Scientist: The target is a SnoaL-like domain-containing protein from Mycosphaerellales.

Target sequence: MSYTIENVEWMNVVSQDVKKLIQAFFSIADKPDPEAGQLWIDQVFSETGKLVVGEIVIEGAESIRNARKNAWNAIKARKHVVQRVYAGGSAGQDIMLHGIASSTIAANDETVDIPFAARFLLDQKTLQGFSPRALLYQVWADQSRLTEALKKSS

Starting binder: FPIFKEFVLGKLSEERKERFKKVFGKPNYDFMERVADRYSKGELSDEEVDRILDYYSKAFLAAQMM

Predicted structure:
């Protein structure tokens, strides 16, 4: 297990395969590779999966594959540390979590730490097997510290 | 980001444009240049620029949250 979920407080029972899914999502998010979105398709999302960030909806394989292409233009390093995970729904398919997301600005090496909350909605049809898949990843965070740091540098 | 609209409207000096490129990177700089070029040619209304930049700002921040 990487640092991403090593010290997580699991507030409900979560299978090892679902833990691996959560780890994979954030490991891929933190991978400094503009083409890493294909790994989300291969390892994380169902065919009808989507990401939601505020008003932005990234839906479908083409959009998800391209989702990381511009993630590294202003940021040179990221790290998600998940702190607590709650699993609800009749099959544990509806997951809420929170943690800290760190971003390092490429222009000046400043690192900004931002608390975040996120939701995974798992595809129930995939929970019986060894490869659970997400229908949804949604995240909420106050990005003001990052936007102010970028404004200061520009 | 107010600097995005200043860029498109032609209000940034060349020094400020180079700092934009350093901070936001070449792909974001190239996008702003394309929108600014279309606006200067009369191909985009003020309202269309606002819609483009509003979506772009949200998409930029969304990429940072993932």
């Amino acid at each position: 297990m990487s640092y991403t979920i090593e010290n997580v407080e699991w507030m409900n029972v979560v299978s090892q395969d679902v833990k691996k899914l959560i780890q994979a999502f954030f490991s891929i998010a933190d991978k400094p590779d503009p083409e890493a979105g294909q790994l989300w398709i291969d390892q994380v999302f169902s065919e009808t999966g989507k990401l939601v960030v505020g008003e932005i909806v990234i839906e479908g394989a083409e959009s998800i594959r391209n989702a990381r292409k511009n993630a590294w233009n202003a940021i040179k390093a990221r790290k998600h540390v998940v702190q607590r995970v709650y699993a609800g729904g009749s099959a544990g398919q509806d997951i809420m979590l929170h943690g800290i997301a760190s971003s390092t600005i490429a222009a000046n090496d400043e690192t900004v730490d931002i608390p975040f909350a996120a939701r995974f909605l798992l595809d129930q049809k995939t929970l019986q097997g060894f490869s659970p898949r997400a229908l949804l990843y949604q995240v909420w965070a106050d990005q003001s510290r990052l936007t102010e740091a970028l404004k200061k540098s520009s | 980001f107010p600097i995005f609209k200043e860029f498109v409207l032609g209000k940034l000096s060349e020094e400020r444009k180079e700092r934009f490129k350093k901070v936001f990177g070449k792909p974001n700089y190239d996008f702003m240049e394309r929108v600014a070029d279309r606006y200067s040619k009369g191909e985009l209304s003020d309202e269309e620029v606002d819609r483009i930049l509003d979506y772009y700002s949200k998409a930029f921040l969304a990429a940072q949250m993932m």

Colleague: All the structures and outcomes here are computed, and none has been measured in an experiment.

Scientist: Should the binder with A59→L+M66→S bind worse than the starting design, our reference?

Colleague: Yes, it is predicted to bind worse. A59 only grazes target I56, but M66, at the binder's tip, nestles against target W40, L51, V53 and I58. Small, polar serine probably suits that greasy patch poorly, though the variant's position is too uncertain to show it.

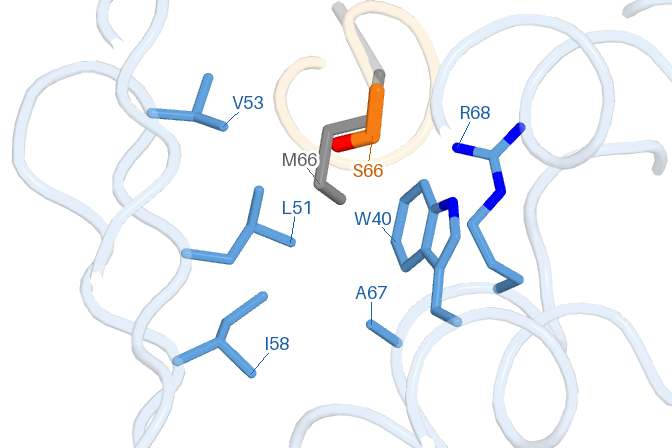
M66→S near target W40, L51, V53 and I58, with the old side chain gray, the new one orange and target residues blue. Here and below, any dashes link polar atoms that lie close in one sampled model; the text goes by what most predictions agree on, which may be fewer bonds.

Scientist: Would Y55→R+M66→R lose grip on the target?

Colleague: Yes, its modelled grip loosens. Y55 rests on target I56, whereas R55 finds no lasting contact. R66 still reaches W40, L51 and V53 and hydrogen-bonds to the backbone of target A67, but its positive charge lies near target R68, which may repel it.

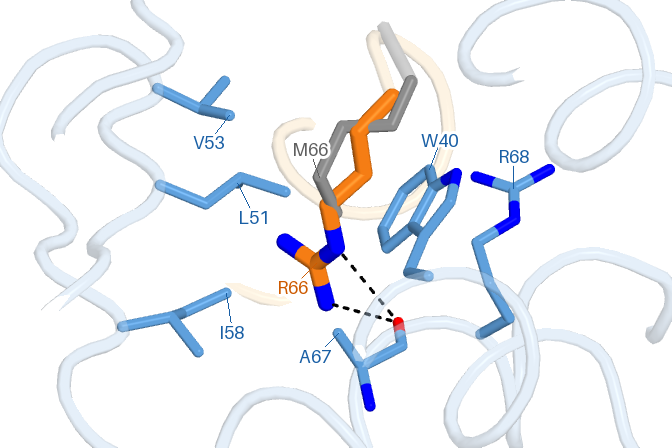
M66→R with target W40, A67 and R68.

Scientist: Is M65→L+M66→I a weaker or stronger partner?

Colleague: Stronger, the predictions suggest, so this becomes the reference. L65 keeps target V139, A141 and Q143, giving up V53 and W140. I66 keeps W40 and L51 and adds a backbone hydrogen bond to R68, while binder L61 settles against Q143. Branched side chains are less flexible than methionine and may cost less to hold in place.

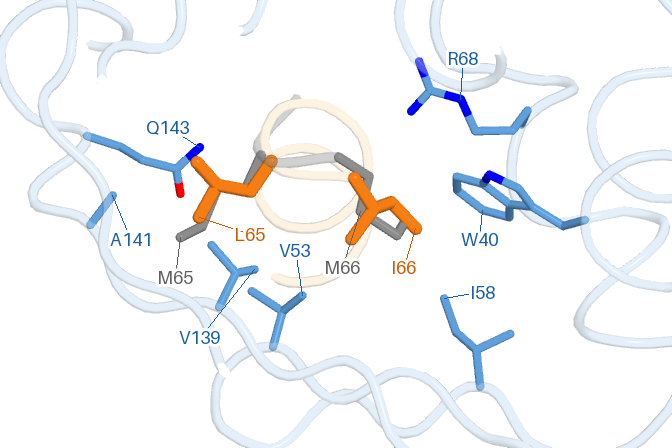
M65→L+M66→I among target W40, R68, V139, A141 and Q143.

Scientist: Should M32→A+Q64→K bind worse than that new reference?

Colleague: Yes, worse by prediction. Position 32 has no stable target contact either way. Q64's side chain hydrogen-bonds to target R78 and lies against L146. Lysine, which cannot accept a hydrogen bond from arginine, keeps only the backbone bond and touches L150 instead. The binder shifts, and its F1 leaves the target.

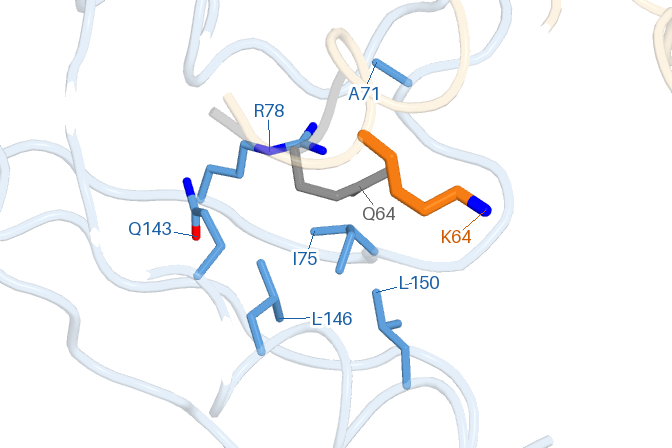
Q64→K beside target R78, L146 and L150.

Scientist: Would K22→R+L65→N loosen the hold?

Colleague: Yes, a looser hold is expected. Either residue at 22 merely brushes target A107. N65 hydrogen-bonds to target Q143 but leaves V139 and A141, and binder L61 loses Q143. A polar bond may be poor compensation for that nonpolar packing.

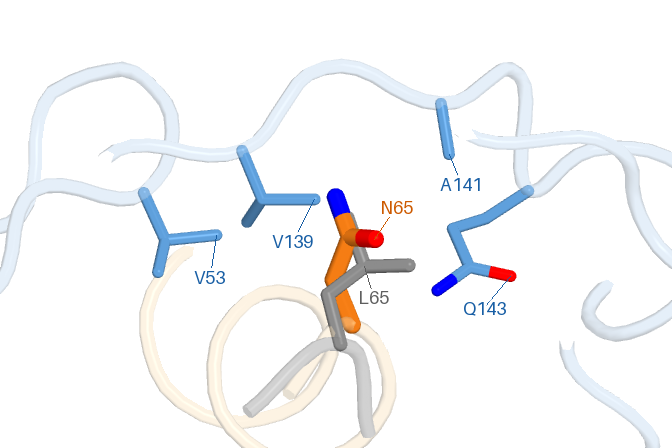
L65→N with target V53, V139, A141 and Q143.

Scientist: Does A62→Y make a weaker or stronger partner?

Colleague: Weaker, as modelled. In the binder's fourth helix, A62 sits against target V53 and I56. Tyrosine also reaches G54 and E55, but binder K58 and L61 lose packing on the target. The ring seems too bulky to let its neighbours sit close.

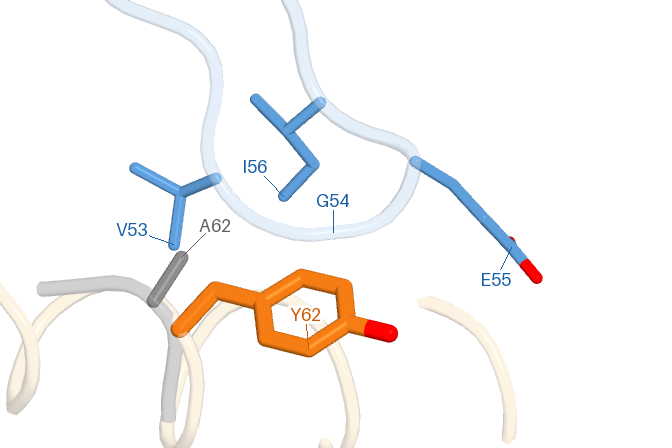
A62→Y against target V53, G54, E55 and I56.

Scientist: Should N28→T+I66→M bind worse than the reference?

Colleague: No, it is predicted to bind about the same, and the reference stays. T28 turns a glancing contact with target N73 into a hydrogen bond. M66 trades target W40 for V53 and I58, keeping L51 and the backbone bond to R68. That patch apparently accepts either hydrophobic residue.

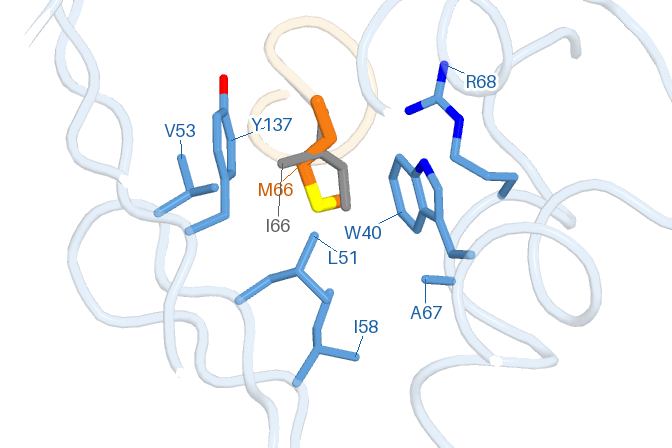
I66→M among target W40, L51, V53, I58 and R68.

Scientist: Would K22→M+V23→I lose grip?

Colleague: Yes, the computed grip slackens. Position 22 stays peripheral, skimming target N73 instead of A107. V23, in the second helix, touches target A107, S153 and S154, and isoleucine loses A107. The larger side chain may fit less neatly.

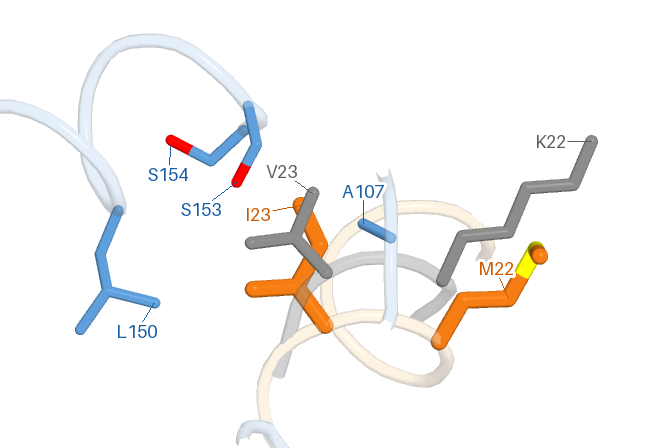
K22→M+V23→I near target A107, S153 and S154.

Scientist: Is F1→S+R19→Q weaker or stronger?

Colleague: Much weaker in the prediction, with no reliable placement on the target. F1 covers target T147, L150 and K151, a helical surface serine is probably too small to span. R19 only grazes target S154 in this reference, but either edit could be responsible.

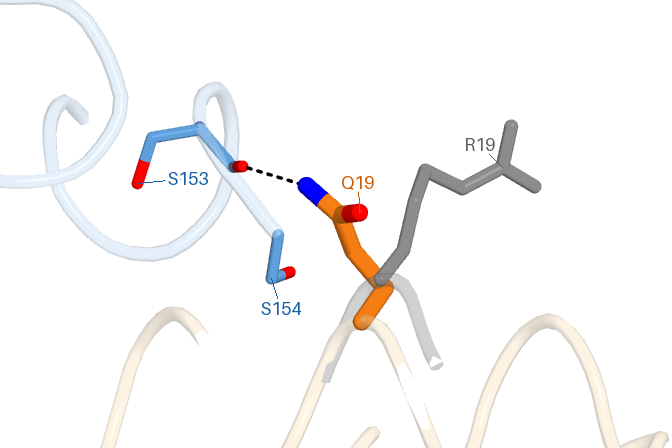
R19→Q near target S153 and S154.

Scientist: Should A63→E+L65→I bind worse?

Colleague: Yes, it is expected to fall below the reference. E63 adds hydrogen bonds to the backbone of target N70 and A71. However, I65 swaps target V139 and A141 for V53, and binder I66 trades its bond to R68 for bonds to H80 and Y137. The tip rearranges, and the new bonds apparently do not repay what is lost.

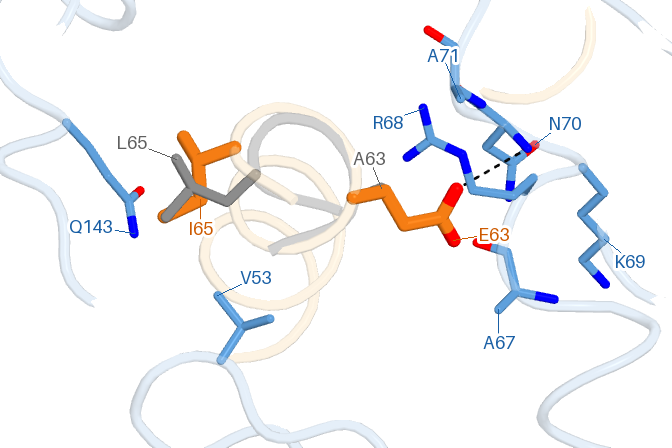
A63→E+L65→I with target V53, R68, N70, A71 and Q143.

Scientist: Would V23→I+L61→R cost any grip?

Colleague: Yes, a great deal by prediction, and the binding position becomes uncertain. Besides enlarging the valine beside target A107, this replaces a leucine that holds target Q143 through packing and a backbone hydrogen bond. A long, charged side chain may disturb that seating.

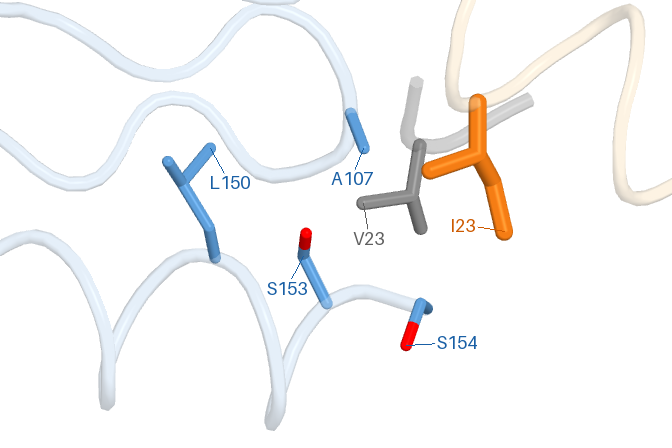
V23→I near target A107, S153 and S154.

Scientist: Does F1→M+L9→K give a weaker or stronger partner?

Colleague: Stronger, according to the predictions, and both edits join the reference. The contacts do not explain why: M1 keeps target T147 but touches less than phenylalanine did, and position 9 has no persistent target contact before or after.

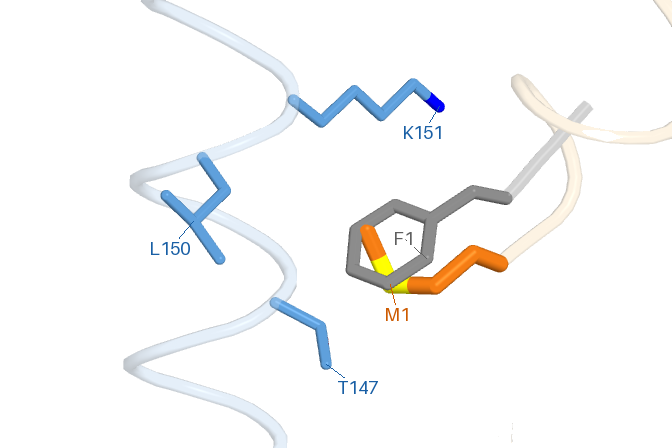
F1→M beside target T147, L150 and K151.

Scientist: Should A59→L alone bind worse than this reference?

Colleague: No, it is predicted to bind better, and we carry it forward. Leucine packs against target I56, which alanine hardly reached, plausibly burying more hydrophobic surface. Binder N28 also gains a hydrogen bond to target N70, and binder F60 and A63 close against that residue. This points to M66→S as the first round's problem, although the background differs.

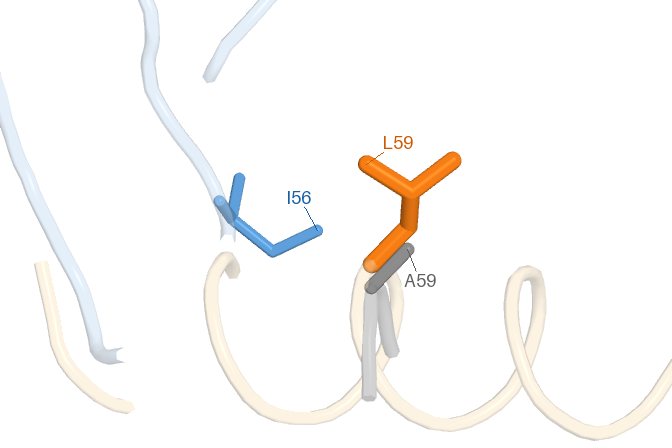
A59→L beside target I56.

Scientist: Would N28→T+L65→M lose grip?

Colleague: Yes, the model has it loosening. T28 gives up the hydrogen bond to target N70. M65 regains target V53 and W140, but binder F60 leaves N70 and A63 loses its backbone bond to target R68. Wider reach at one position need not improve the whole fit.

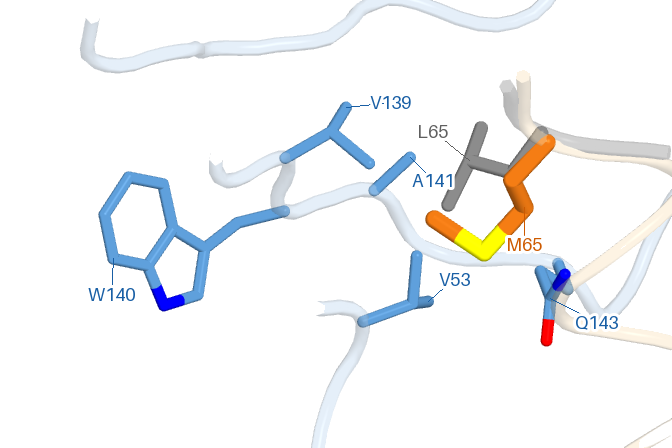
L65→M with target V53, V139, W140, A141 and Q143.

Scientist: Is R19→K+K22→W a weaker or stronger partner?

Colleague: Far weaker, it is predicted, with no trustworthy arrangement of the complex. R19 now hydrogen-bonds to the backbone of target S153 and leans on S154. Lysine keeps the charge but may not reproduce that geometry, and tryptophan adds bulk where K22 scarcely meets target A107.

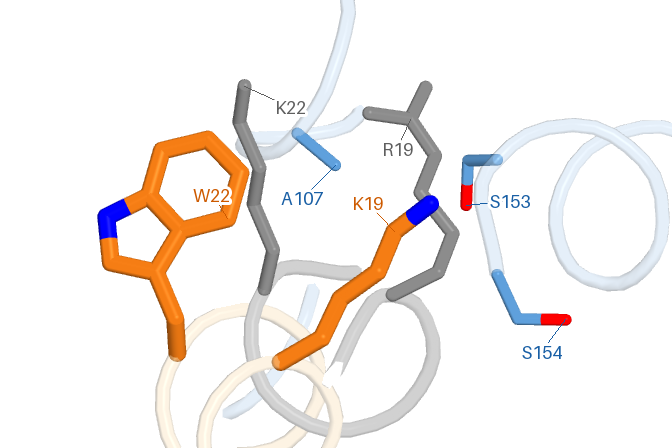
R19→K+K22→W near target A107, S153 and S154.

Scientist: Should R19→H bind worse than the reference?

Colleague: Yes, far worse by prediction, and here the edit stands alone. Histidine bonds to the backbone of target S154 instead of S153, while binder M1, V23 and F60 lose target L150, A107 and N70, respectively. Arginine's long reach and broad hydrogen-bonding head may keep the binder aligned.

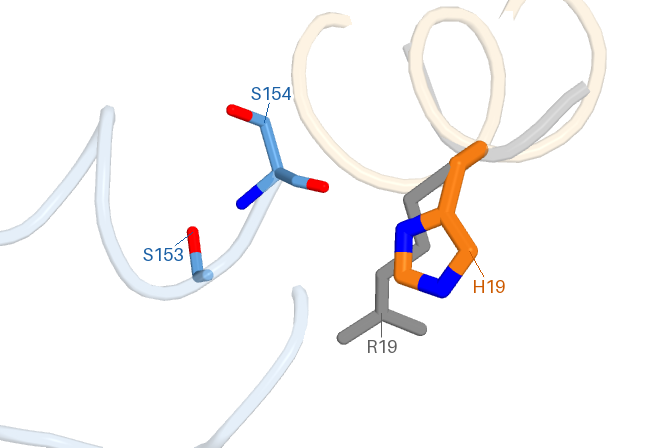
R19→H beside target S153 and S154.

Scientist: Would I3→Y+F60→Q loosen the grip?

Colleague: Yes, the expected grip drops sharply, and no dependable docking emerges. I3 only skims target S154, but F60 lies against target N70, A74 and L150. Losing that nonpolar ring is the likelier cause, though the edits are not separated.

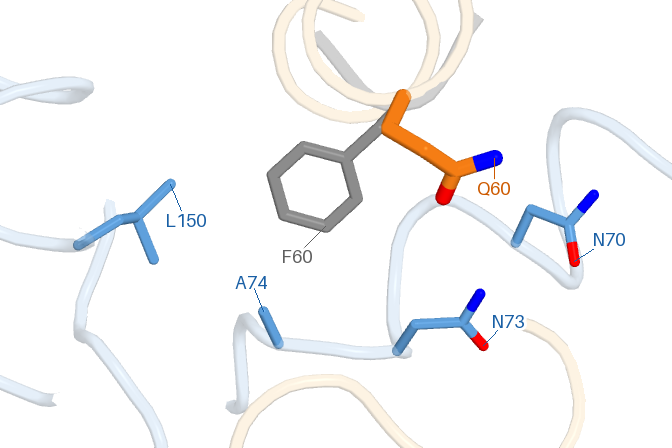
F60→Q near target N70, A74 and L150.

Scientist: Is F60→Y+L61→H weaker or stronger?

Colleague: Much weaker, as computed, and its placement is unresolved. Tyrosine adds a hydroxyl to the ring beside target A74 and L150, and histidine replaces the leucine against target Q143 and T147. Both add polarity where nonpolar packing seems preferred.

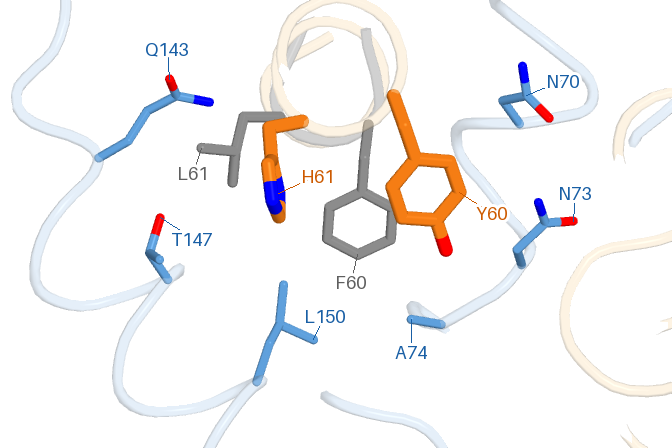
F60→Y+L61→H near target A74, Q143, T147 and L150.

Scientist: Should F24→M+N28→T bind worse?

Colleague: Yes, it is predicted to bind far worse. M24 still touches target L150, but T28 bonds to target N73 instead of N70, and binder F60 loses N70 and A74. F24's ring may help brace F60, or the N70 bond may matter more now than when N28→T first appeared.

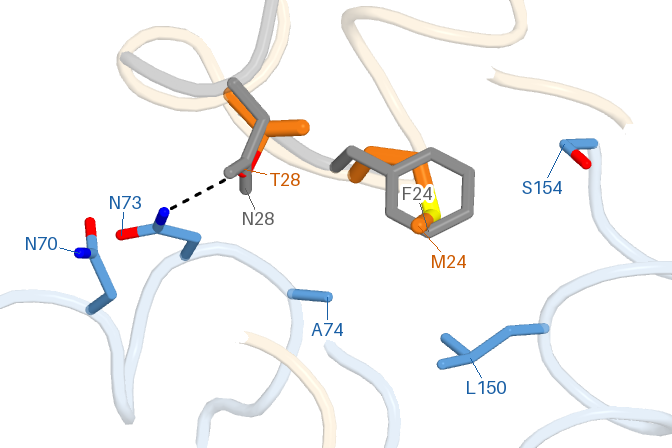
F24→M+N28→T with target N70, N73, A74 and L150.

Scientist: Which design comes out best overall?

Colleague: The one carrying F1→M+L9→K+A59→L+M65→L+M66→I. It is predicted to bind far better than the start, with a confidently modelled interface.

Its sequence is: MPIFKEFVKGKLSEERKERFKKVFGKPNYDFMERVADRYSKGELSDEEVDRILDYYSKLFLAAQLI

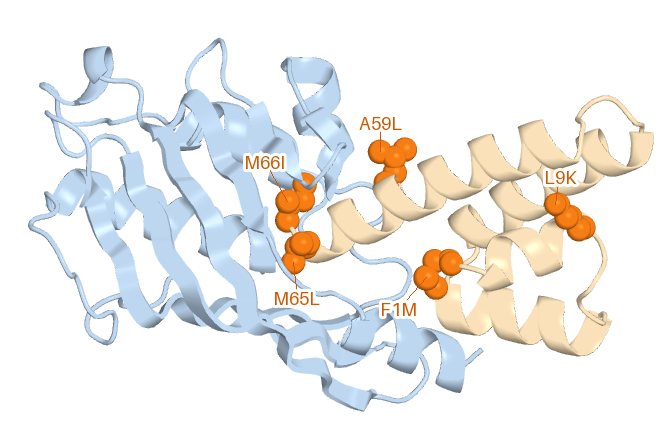
The final complex, with the target pale blue, the binder pale orange and side chains that differ from the start as orange spheres.

Scientist: So what does this target want from a binder?

Colleague: The predictions favor a mostly hydrophobic fourth helix and tip: leucine at 59 against target I56, phenylalanine at 60 against A74 and L150, leucine at 61 against Q143, small alanine at 62, leucine at 65 against V139 and A141, and isoleucine or methionine at 66 beside L51. Binder M1, V23 and F24 extend the packing along the target's terminal helix.

They also favor particular polar links: binder R19 to the backbone of target S153, N28 to N70, and Q64 to R78. They argue against bulk at 62, replacing R19, polar residues at 60, 61, 65 and 66, and positive charge near target R68 or R78. Only A59→L, A62→Y and R19→H are judged singly, so the other preferences are less certain.